The target is the cyanophage baseplate Pam3 plug gp18 domain-containing protein from Halobacteriales.

Target sequence: MTVETIPIPTEKAKRKEPIRLETTELDAWPGHRFEIRFDWNGQLDRWVLRLTHVETGREFVRAPACLMREYALDPYVTFVLFDPANQAERVTPENLGDGVELGVFPGPGGGS

Starting nanobody, numbered sequentially along the chain: EVQLVESGGGLVQAGGSLRLSCVASGIIIHDNLTAWYRQPPGNERDWVATILYGLTKYADSVKGRFTVSRDNAKNTLYLQMNSLEPEDTATYYCWDKKNKIWGQGTLVTVSS

Predicted structure:
């Protein structure tokens, strides 16, 4: 598997509802799946991102969802939230999945 | 000193192709969001294409005709432009998000 973006349900994001996604087609790491969760934290005014390796149940990441931050699940993959058009200052309910995209790629050396 | 230098612009007939280059010095571009923008005569600078690691994204107006790529060994960003149209006439700029630096631009003119 090369790099790709993970579709995010924009309707749930705009409503600040919990988003739960699972990867099943990462060819770079056959047999490895990753659960992706976004939970809105109204007190922090931020999405919290949680990334879990499904087969082991290991939670690699529980952190605020920030633009251009690498979320490494070594040795498998890295996730990044980015705005290709460079319009956003931060990840919001309005732009998550709609302008702000979630990319996944082999980590530094991880595709070996 | 940090610098981005575009080249490869010129006059081309509609339906033709051009490849633009943006050579970076003083910075490393492979771990950074880099992008192409263009400024048509008398207009604002518009986003064209973005690369972040191996993730690529395009403005709708160029999707399927333009390809952004990067050669990490040469620290160079490329824009392959195919099926050029007169509406693609613009000065093309490369941009580096981390350092917030623009190149000086290279003029592309697409005739008739």
């Amino acid at each position: 598997m090369t790099v790709e973006t993970i579709p995010i349900p924009t309707e749930k994001a705009k409503r600040k509802e919990p988003i739960r996604l699972e990867t099943t087609e990462l060819d770079a790491w056959p047999g490895h799946r990753f659960e992706i969760r976004f939970d809105w934290n109204g007190q922090l005014d931020r999405w919290v991102l949680r990334l879990t390796h499904v087969e082991t149940g290991r939670e690699f990441v529980r952190a605020p969802a920030c633009l251009m931050r690498e979320y490494a699940l070594d040795p498998y993959v890295t996730f990044v939230l980015f705005d290709p058009a460079n319009q956003a200052e931060r990840v919001t309910p309005e732009n998550l999945g709609d302008g702000v995209e979630l990319g996944v790629f082999p980590g530094p050396g991880g595709g070996s | 000193e940090v610098q981005l230098v575009e080249s490869g612009g010129g006059l081309v007939q509609a339906g033709g192709s051009l490849r633009l280059s943006c050579v970076a010095s003083g910075i490393i571009i492979h771990d950074n969001l880099t992008a192409w923008y263009r400024q048509p005569p008398g207009n604002e600078r518009d986003w064209v294409a973005t690369i972040l690691y191996g993730l690529t994204k395009y403005a709708d107006s160029v999707k399927g005709r333009f390809t952004v790529s990067r050669d990490n060994a040469k620290n160079t960003l490329y824009l392959q432009m195919n099926s050029l149209e007169p509406e693609d006439t613009a000065t093309y700029y490369c941009w580096d998000k981390k350092n917030k630096i623009w190149g000086q631009g290279t003029l592309v003119t697409v005739s008739s």

Every structure and binding outcome here is a computed prediction, and none has been checked by experiment.

Round 1. Is the L52→H + Y53→N variant expected to bind the target worse than the starting design?

Prediction: Yes, worse. In the binder's CDR2, L52 rests against target M68, V80 and F82, while Y53 lies on target F105 and hydrogen-bonds to E70. The variant has no reliable pose, plausibly because two polar replacements suit this greasy patch poorly. The starting design remains the parent, the best design so far.

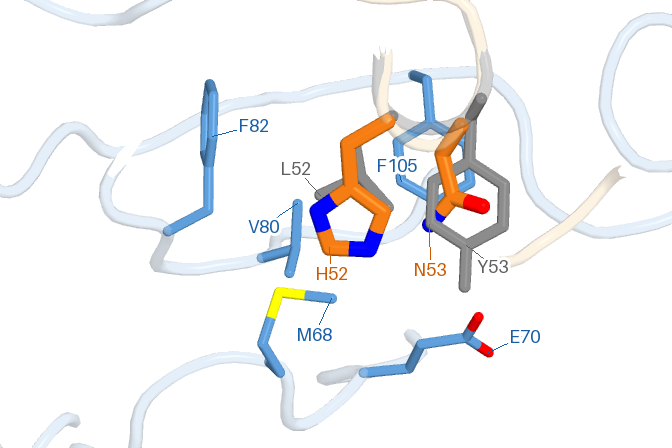
L52→H + Y53→N overlaid on the parent's pose, with old side chains in gray, new ones in orange and target M68, E70, V80, F82 and F105 in blue. In every panel, a dashed line is a polar contact in that particular model; the text follows the consensus of the predictions, so the two can differ.

Round 2. Does the G54→L variant retain, exceed or fall short of the parent's predicted binding?

Prediction: It retains it. G54 in CDR2 only grazes target V3, and leucine packs against that valine. The added contact brings no clear benefit, which suggests a spot with room for a side chain but little to gain from this one. G54 stays.

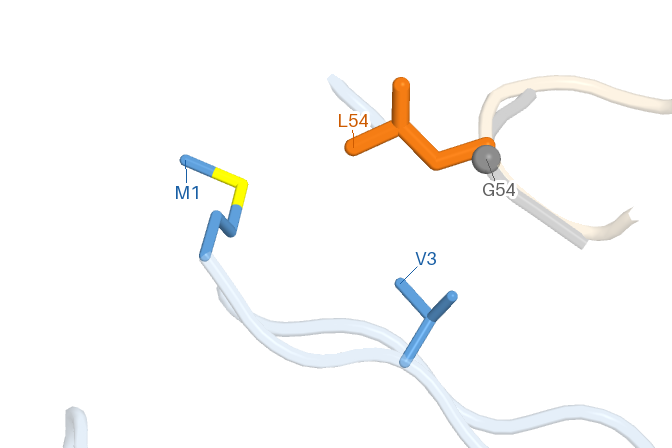
G54→L beside target M1 and V3.

Round 3. If the binder carried Y53→M, would its modelled binding get stronger?

Prediction: Yes, it would get stronger. Methionine gives up the hydrogen bond to target E70 but stays against F105, and binder L52 and L55 now reach F105 as well. A flexible, nonpolar side chain may let CDR2 settle around that ring, repaying the lost bond. Y53→M is carried forward.

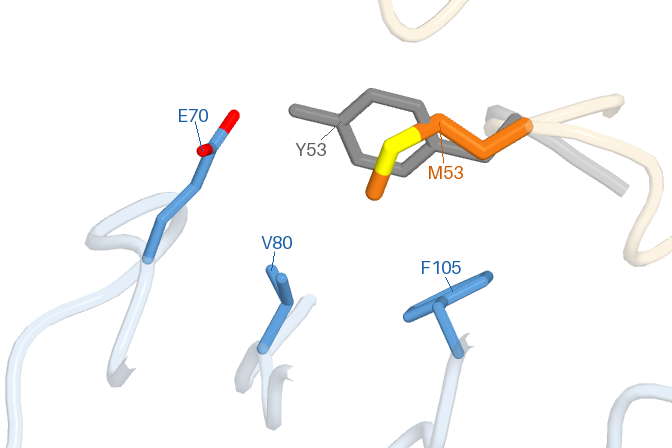
Y53→M with target E70, V80 and F105.

Round 4. Is the T50→M + K57→V variant predicted to bind worse than the parent?

Prediction: Yes, far worse. Binder T50 touches target P84 and hydrogen-bonds to its backbone. K57, also in CDR2, lies against P84, hydrogen-bonds to target T5 and forms a salt bridge with E101. Neither new side chain can replace those polar links, a likely reason that no dependable pose emerges, though the two losses cannot be weighed separately. The parent stands.

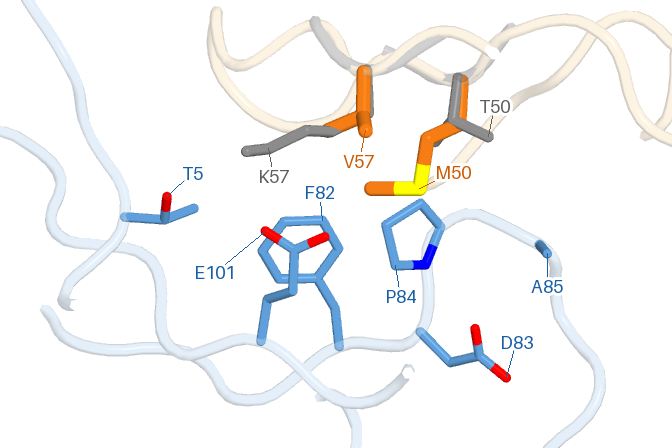
T50→M + K57→V laid onto the parent's pose near target T5, P84 and E101.

Round 5. With L52→G, does computed binding match, exceed or fall short of the parent's?

Prediction: It falls far short. The parent's L52 packs against the target rings F82 and F105, and the glycine variant cannot be placed with confidence. Removing the side chain probably leaves a hole in the hydrophobic contact and may also loosen CDR2. The substitution is dropped.

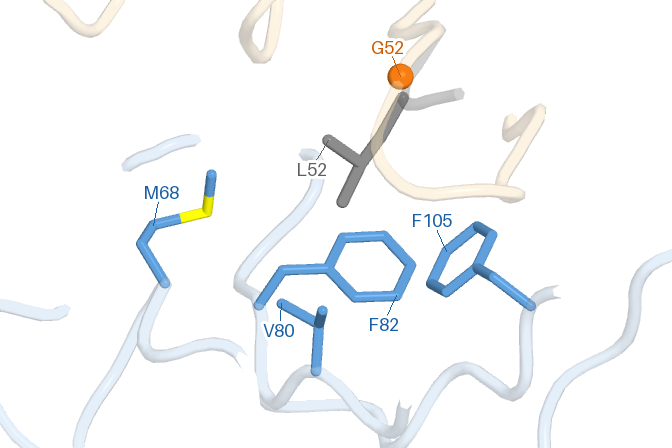
L52→G superimposed on the parent's pose, facing target M68, V80, F82 and F105.

Round 6. Would L55→W strengthen the binder's predicted hold on the target?

Prediction: No, it would weaken greatly. L55 in CDR2 nestles among target V3, E4, T5, F82 and F105, linking the N-terminal stretch to the aromatic patch. With tryptophan the pose is uncertain. Its double ring is presumably too bulky for the space, however hydrophobic it is. The parent is unchanged.

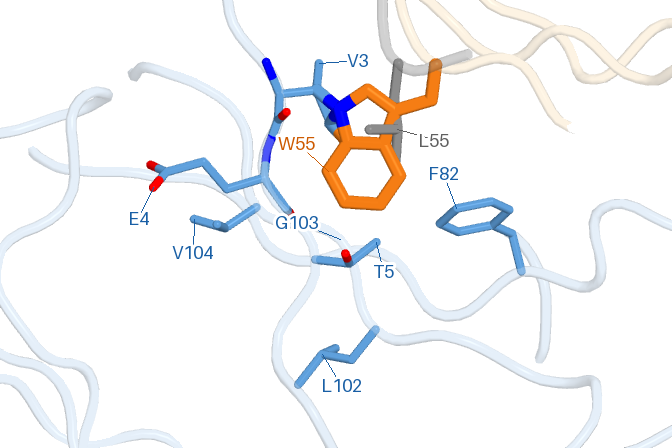
L55→W among target V3, E4, T5, F82 and G103.

Round 7. Is the L55→E + W95→S variant expected to bind worse?

Prediction: Yes, much worse. No convincing pose is found. Glutamate would bring a negative charge into the largely nonpolar site of binder L55, close to target E4. W95 in CDR3 only brushes target N86, so position 55 is the likelier culprit, although losing tryptophan could also disturb the nanobody itself. Neither substitution is kept.

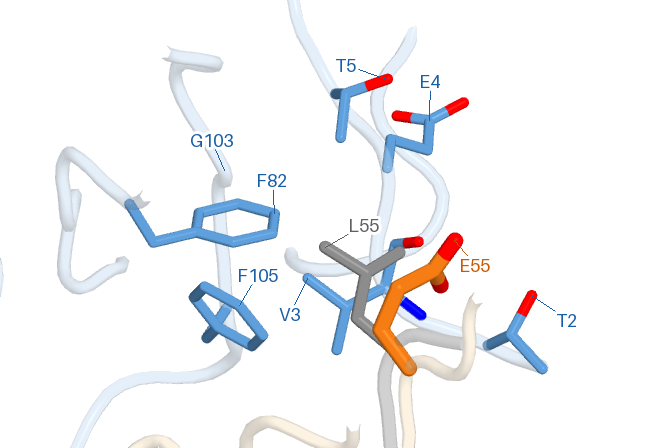
L55→E near target V3, E4, T5, F82 and F105.

Round 8. Does G54→D + K57→L retain, exceed or fall short of the parent's modelled binding?

Prediction: It falls well short. The variant lacks a trustworthy pose. Leucine cannot reproduce the bonds from binder K57 to target E101 and T5, and aspartate at 54 adds negative charge near a target stretch that includes E4. The result agrees with round 4 in suggesting that the lysine matters, but neither round changes it alone. Both substitutions are set aside.

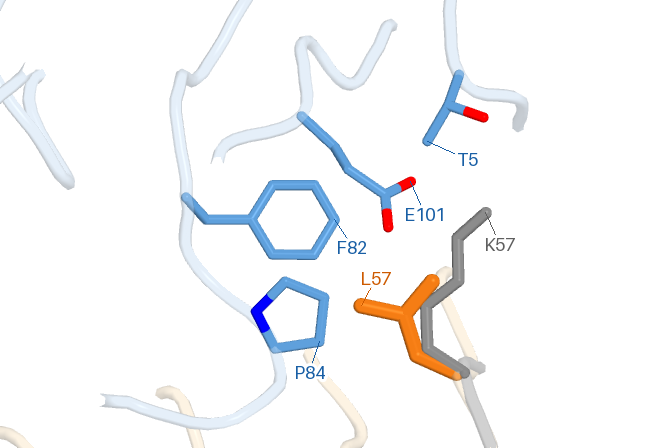
K57→L placed on the parent's pose beside target T5, F82, P84 and E101.

Round 9. If the binder carried L33→I + L55→I, would its computed binding get stronger?

Prediction: No, it would weaken sharply. L33 in CDR1 leans on target M68 and F82, and binder L55 also reaches F82. Isoleucine has leucine's size but branches next to the backbone, so the loss of a reliable pose hints at a problem of shape. This pair alone cannot show which position is responsible. The parent carries on.

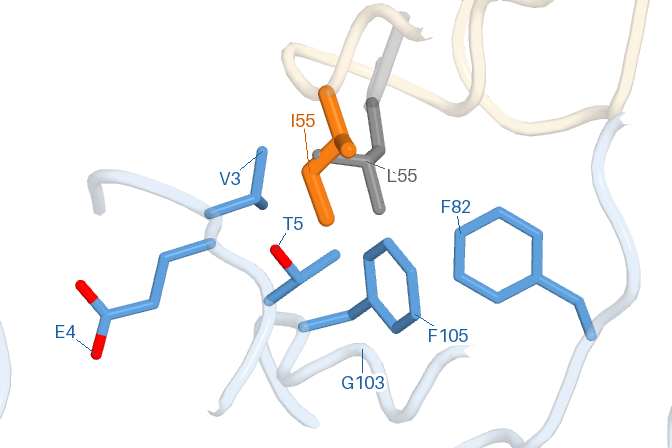
L55→I with target V3, E4, T5, F82 and F105.

Round 10. Is the L33→I + L52→I variant predicted to bind worse?

Prediction: Yes, far worse. Between them, the binder's two leucines cover target M68, F82 and F105, whereas the variant's placement is unresolved. L33→I is shared with round 9, which casts suspicion on early branching at 33 without clearing L52→I. The pair is discarded.

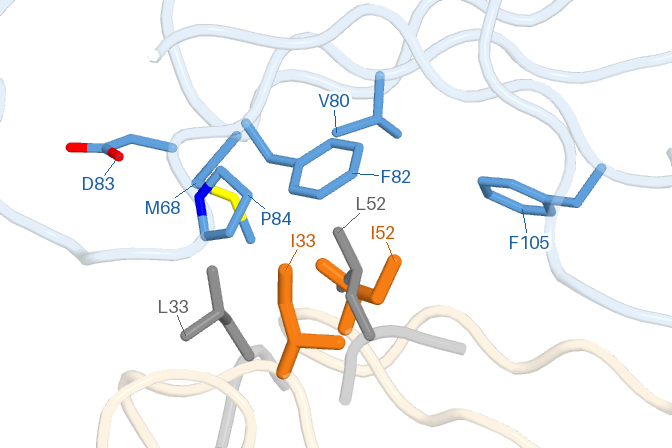
L33→I + L52→I facing target M68, V80, F82, P84 and F105.

Round 11. Does the L33→G + L52→M variant keep, surpass or fall short of the parent's expected binding?

Prediction: It falls short by a wide margin. Glycine removes the binder side chain that meets target M68 and F82, and no credible pose remains. Methionine at 52 could in principle still cover target F82 and F105, so the gap at 33 is the simpler explanation, though an unproven one. The parent stays as it is.

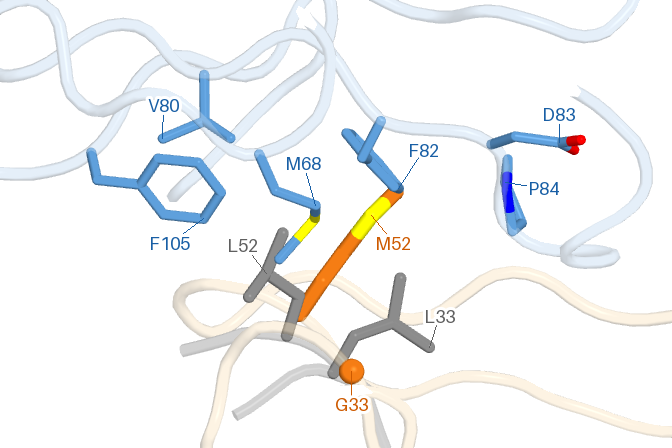
L33→G + L52→M overlaid on the parent's pose at target M68, V80, F82, P84 and F105.

Round 12. Would a binder with T50→V + W95→R be predicted to bind more strongly?

Prediction: No, much more weakly. Valine resembles binder T50 in shape but lacks the hydroxyl for a hydrogen bond to the backbone of target P84. Arginine adds a charge where binder W95 hardly meets the target. Either could account for the doubtful pose, and neither is adopted.

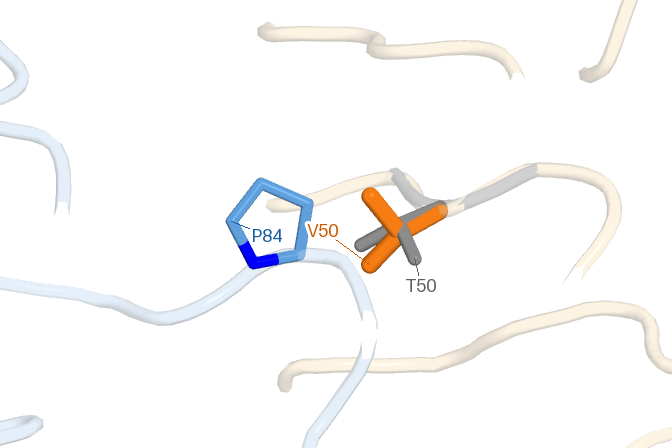
T50→V laid onto the parent's pose next to target P84.

Round 13. Is the M53→I variant expected to bind the target worse?

Prediction: Yes, far worse. Both side chains pack against target F105, so the contacts do not explain the drop. One possibility is that the stiffer, branched isoleucine fits this part of CDR2 less comfortably than methionine. The substitution is not kept.

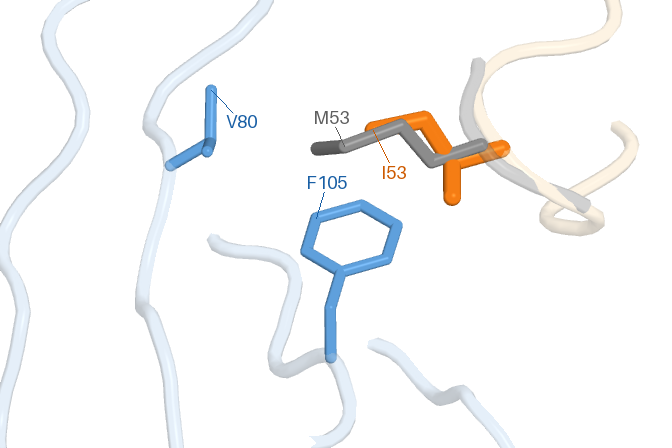
M53→I beside target V80 and F105.

Round 14. Does L52→F + M53→R retain, exceed or fall short of the parent's predicted binding?

Prediction: It exceeds it. Binder F52 keeps leucine's contacts with target F82 and F105 and extends to M68 and V80. Binder R53 still lies against F105 and adds a salt bridge to target E70. The larger ring seems to fill out the hydrophobic patch, while arginine offers both a nonpolar stem and a charged tip. Their separate contributions are unknown, and both enter the new parent.

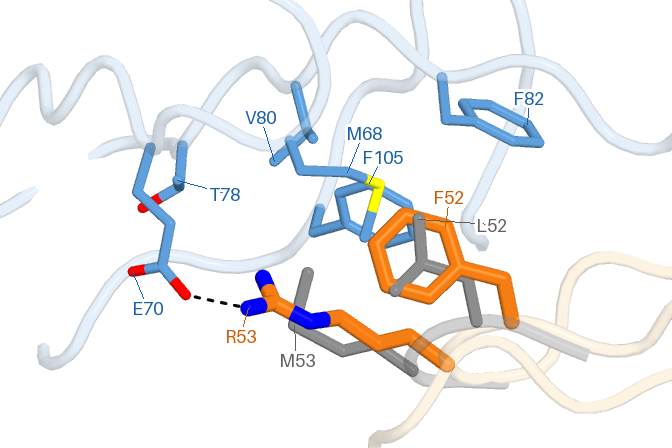
L52→F + M53→R with target M68, E70, V80, F82 and F105.

Round 15. If the binder carried F52→Y + R53→Y, would its modelled binding get stronger?

Prediction: No, it would weaken a great deal. The variant has no well-defined pose. Tyrosine at 52 would push a hydroxyl toward the target's nonpolar patch, and tyrosine at 53 forfeits the salt bridge to target E70. Since the starting design accommodates Y53, the hydroxyl at 52 may be the larger problem. F52 and R53 remain.

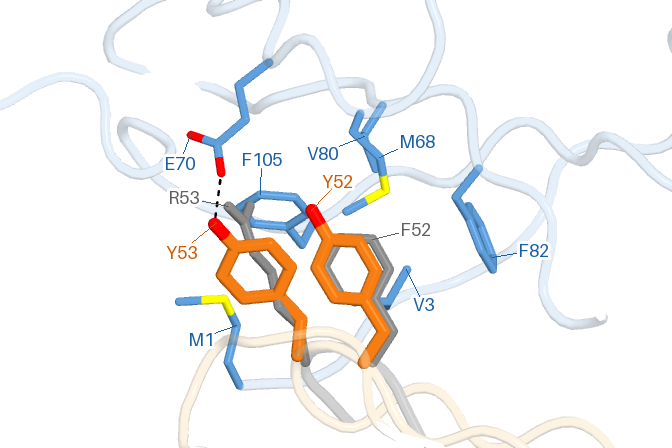
F52→Y + R53→Y superimposed on the parent's pose near target M68, E70, V80, F82 and F105.

Round 16. Is the G54→Y + L55→D variant predicted to bind worse?

Prediction: Yes, much worse. Aspartate replaces the leucine lying against target V3, E4, F82 and F105 with a short, charged group, and the binder can no longer be placed reliably. This echoes the acidic substitution in round 7. Position 54 accepts leucine in round 2, but tyrosine there may carry its own cost. The parent is retained.

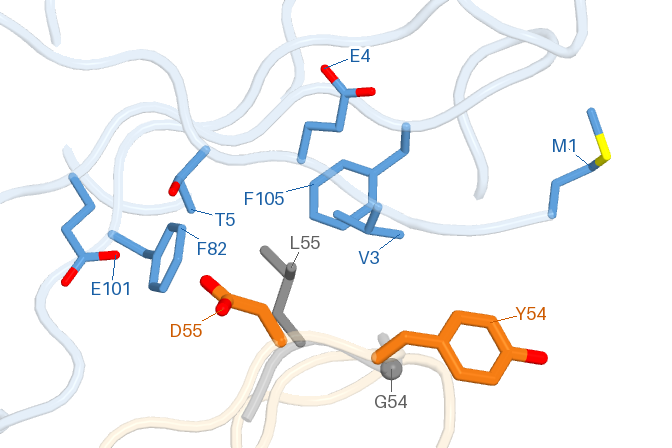
G54→Y + L55→D placed on the parent's pose by target M1, V3, E4, F82 and F105.

Round 17. Does the L33→M + L55→I variant retain, exceed or fall short of the parent's computed binding?

Prediction: It exceeds it. Binder M33 holds on to target M68 and F82 and also reaches D83 and P84. Binder I55 keeps leucine's contacts and adds target T5. L55→I is also part of the steep loss in round 9, so the difference may lie in having a long, unbranched side chain at 33. However, the two parents also differ at 52 and 53, so methionine cannot take sole credit. Both substitutions are kept.

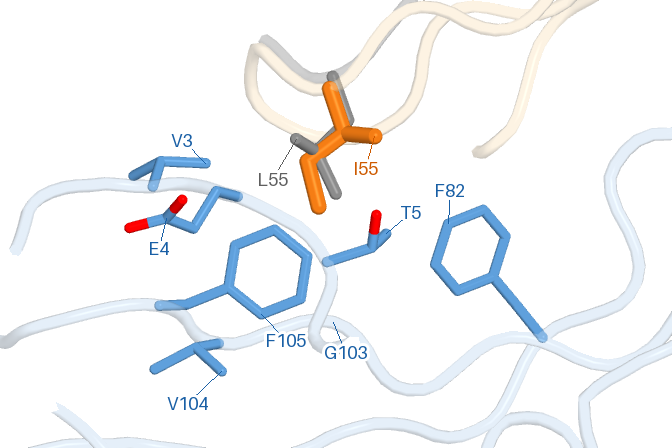
L55→I among target V3, E4, T5, F82, G103 and F105.

The best design overall carries L33→M + L52→F + Y53→R + L55→I. It is predicted to bind far better than the starting nanobody, and its interface is modelled with confidence.

Final sequence: EVQLVESGGGLVQAGGSLRLSCVASGIIIHDNMTAWYRQPPGNERDWVATIFRGITKYADSVKGRFTVSRDNAKNTLYLQMNSLEPEDTATYYCWDKKNKIWGQGTLVTVSS

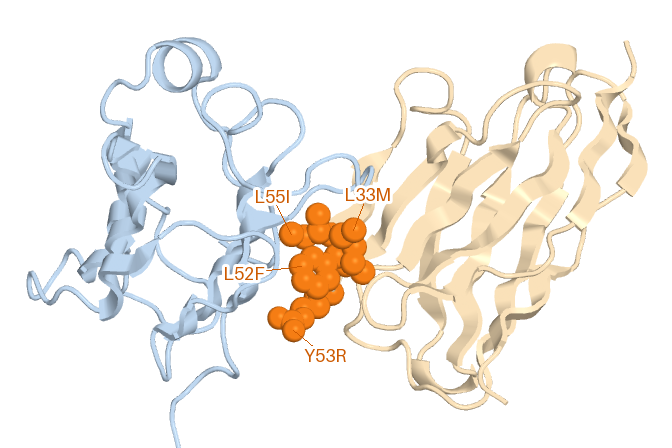
The whole final complex, with the target in pale blue, the binder in pale orange and the side chains that differ from the start as orange spheres.

The predictions favor a binder that covers the target's hydrophobic patch of M68, V80, F82 and F105 with nonpolar side chains of suitable shape. The best combination tried is a flexible methionine at binder position 33, phenylalanine at 52 and a medium-sized aliphatic residue, isoleucine, at 55, where leucine also fits. Position 53 borders the patch, and arginine there serves both target F105 and E70. Leucine at 54 offers no clear advantage over glycine.

Around that core, the favored designs keep their polar anchors. Binder K57 pairs with target E101 and T5, binder T50, W47 and Y37 hydrogen-bond to the backbone of target P84 or A85, and binder K97 bonds to target N86. Positions 37, 47 and 97 are never varied, so their value is inferred from contacts alone.

The clearest things to avoid in the binder are glycine at 52, isoleucine at 53 and tryptophan at 55. Paired substitutions also argue, less directly, against acidic residues at 55, glycine or isoleucine at 33, polar groups at 52, and nonpolar replacements for T50 or K57.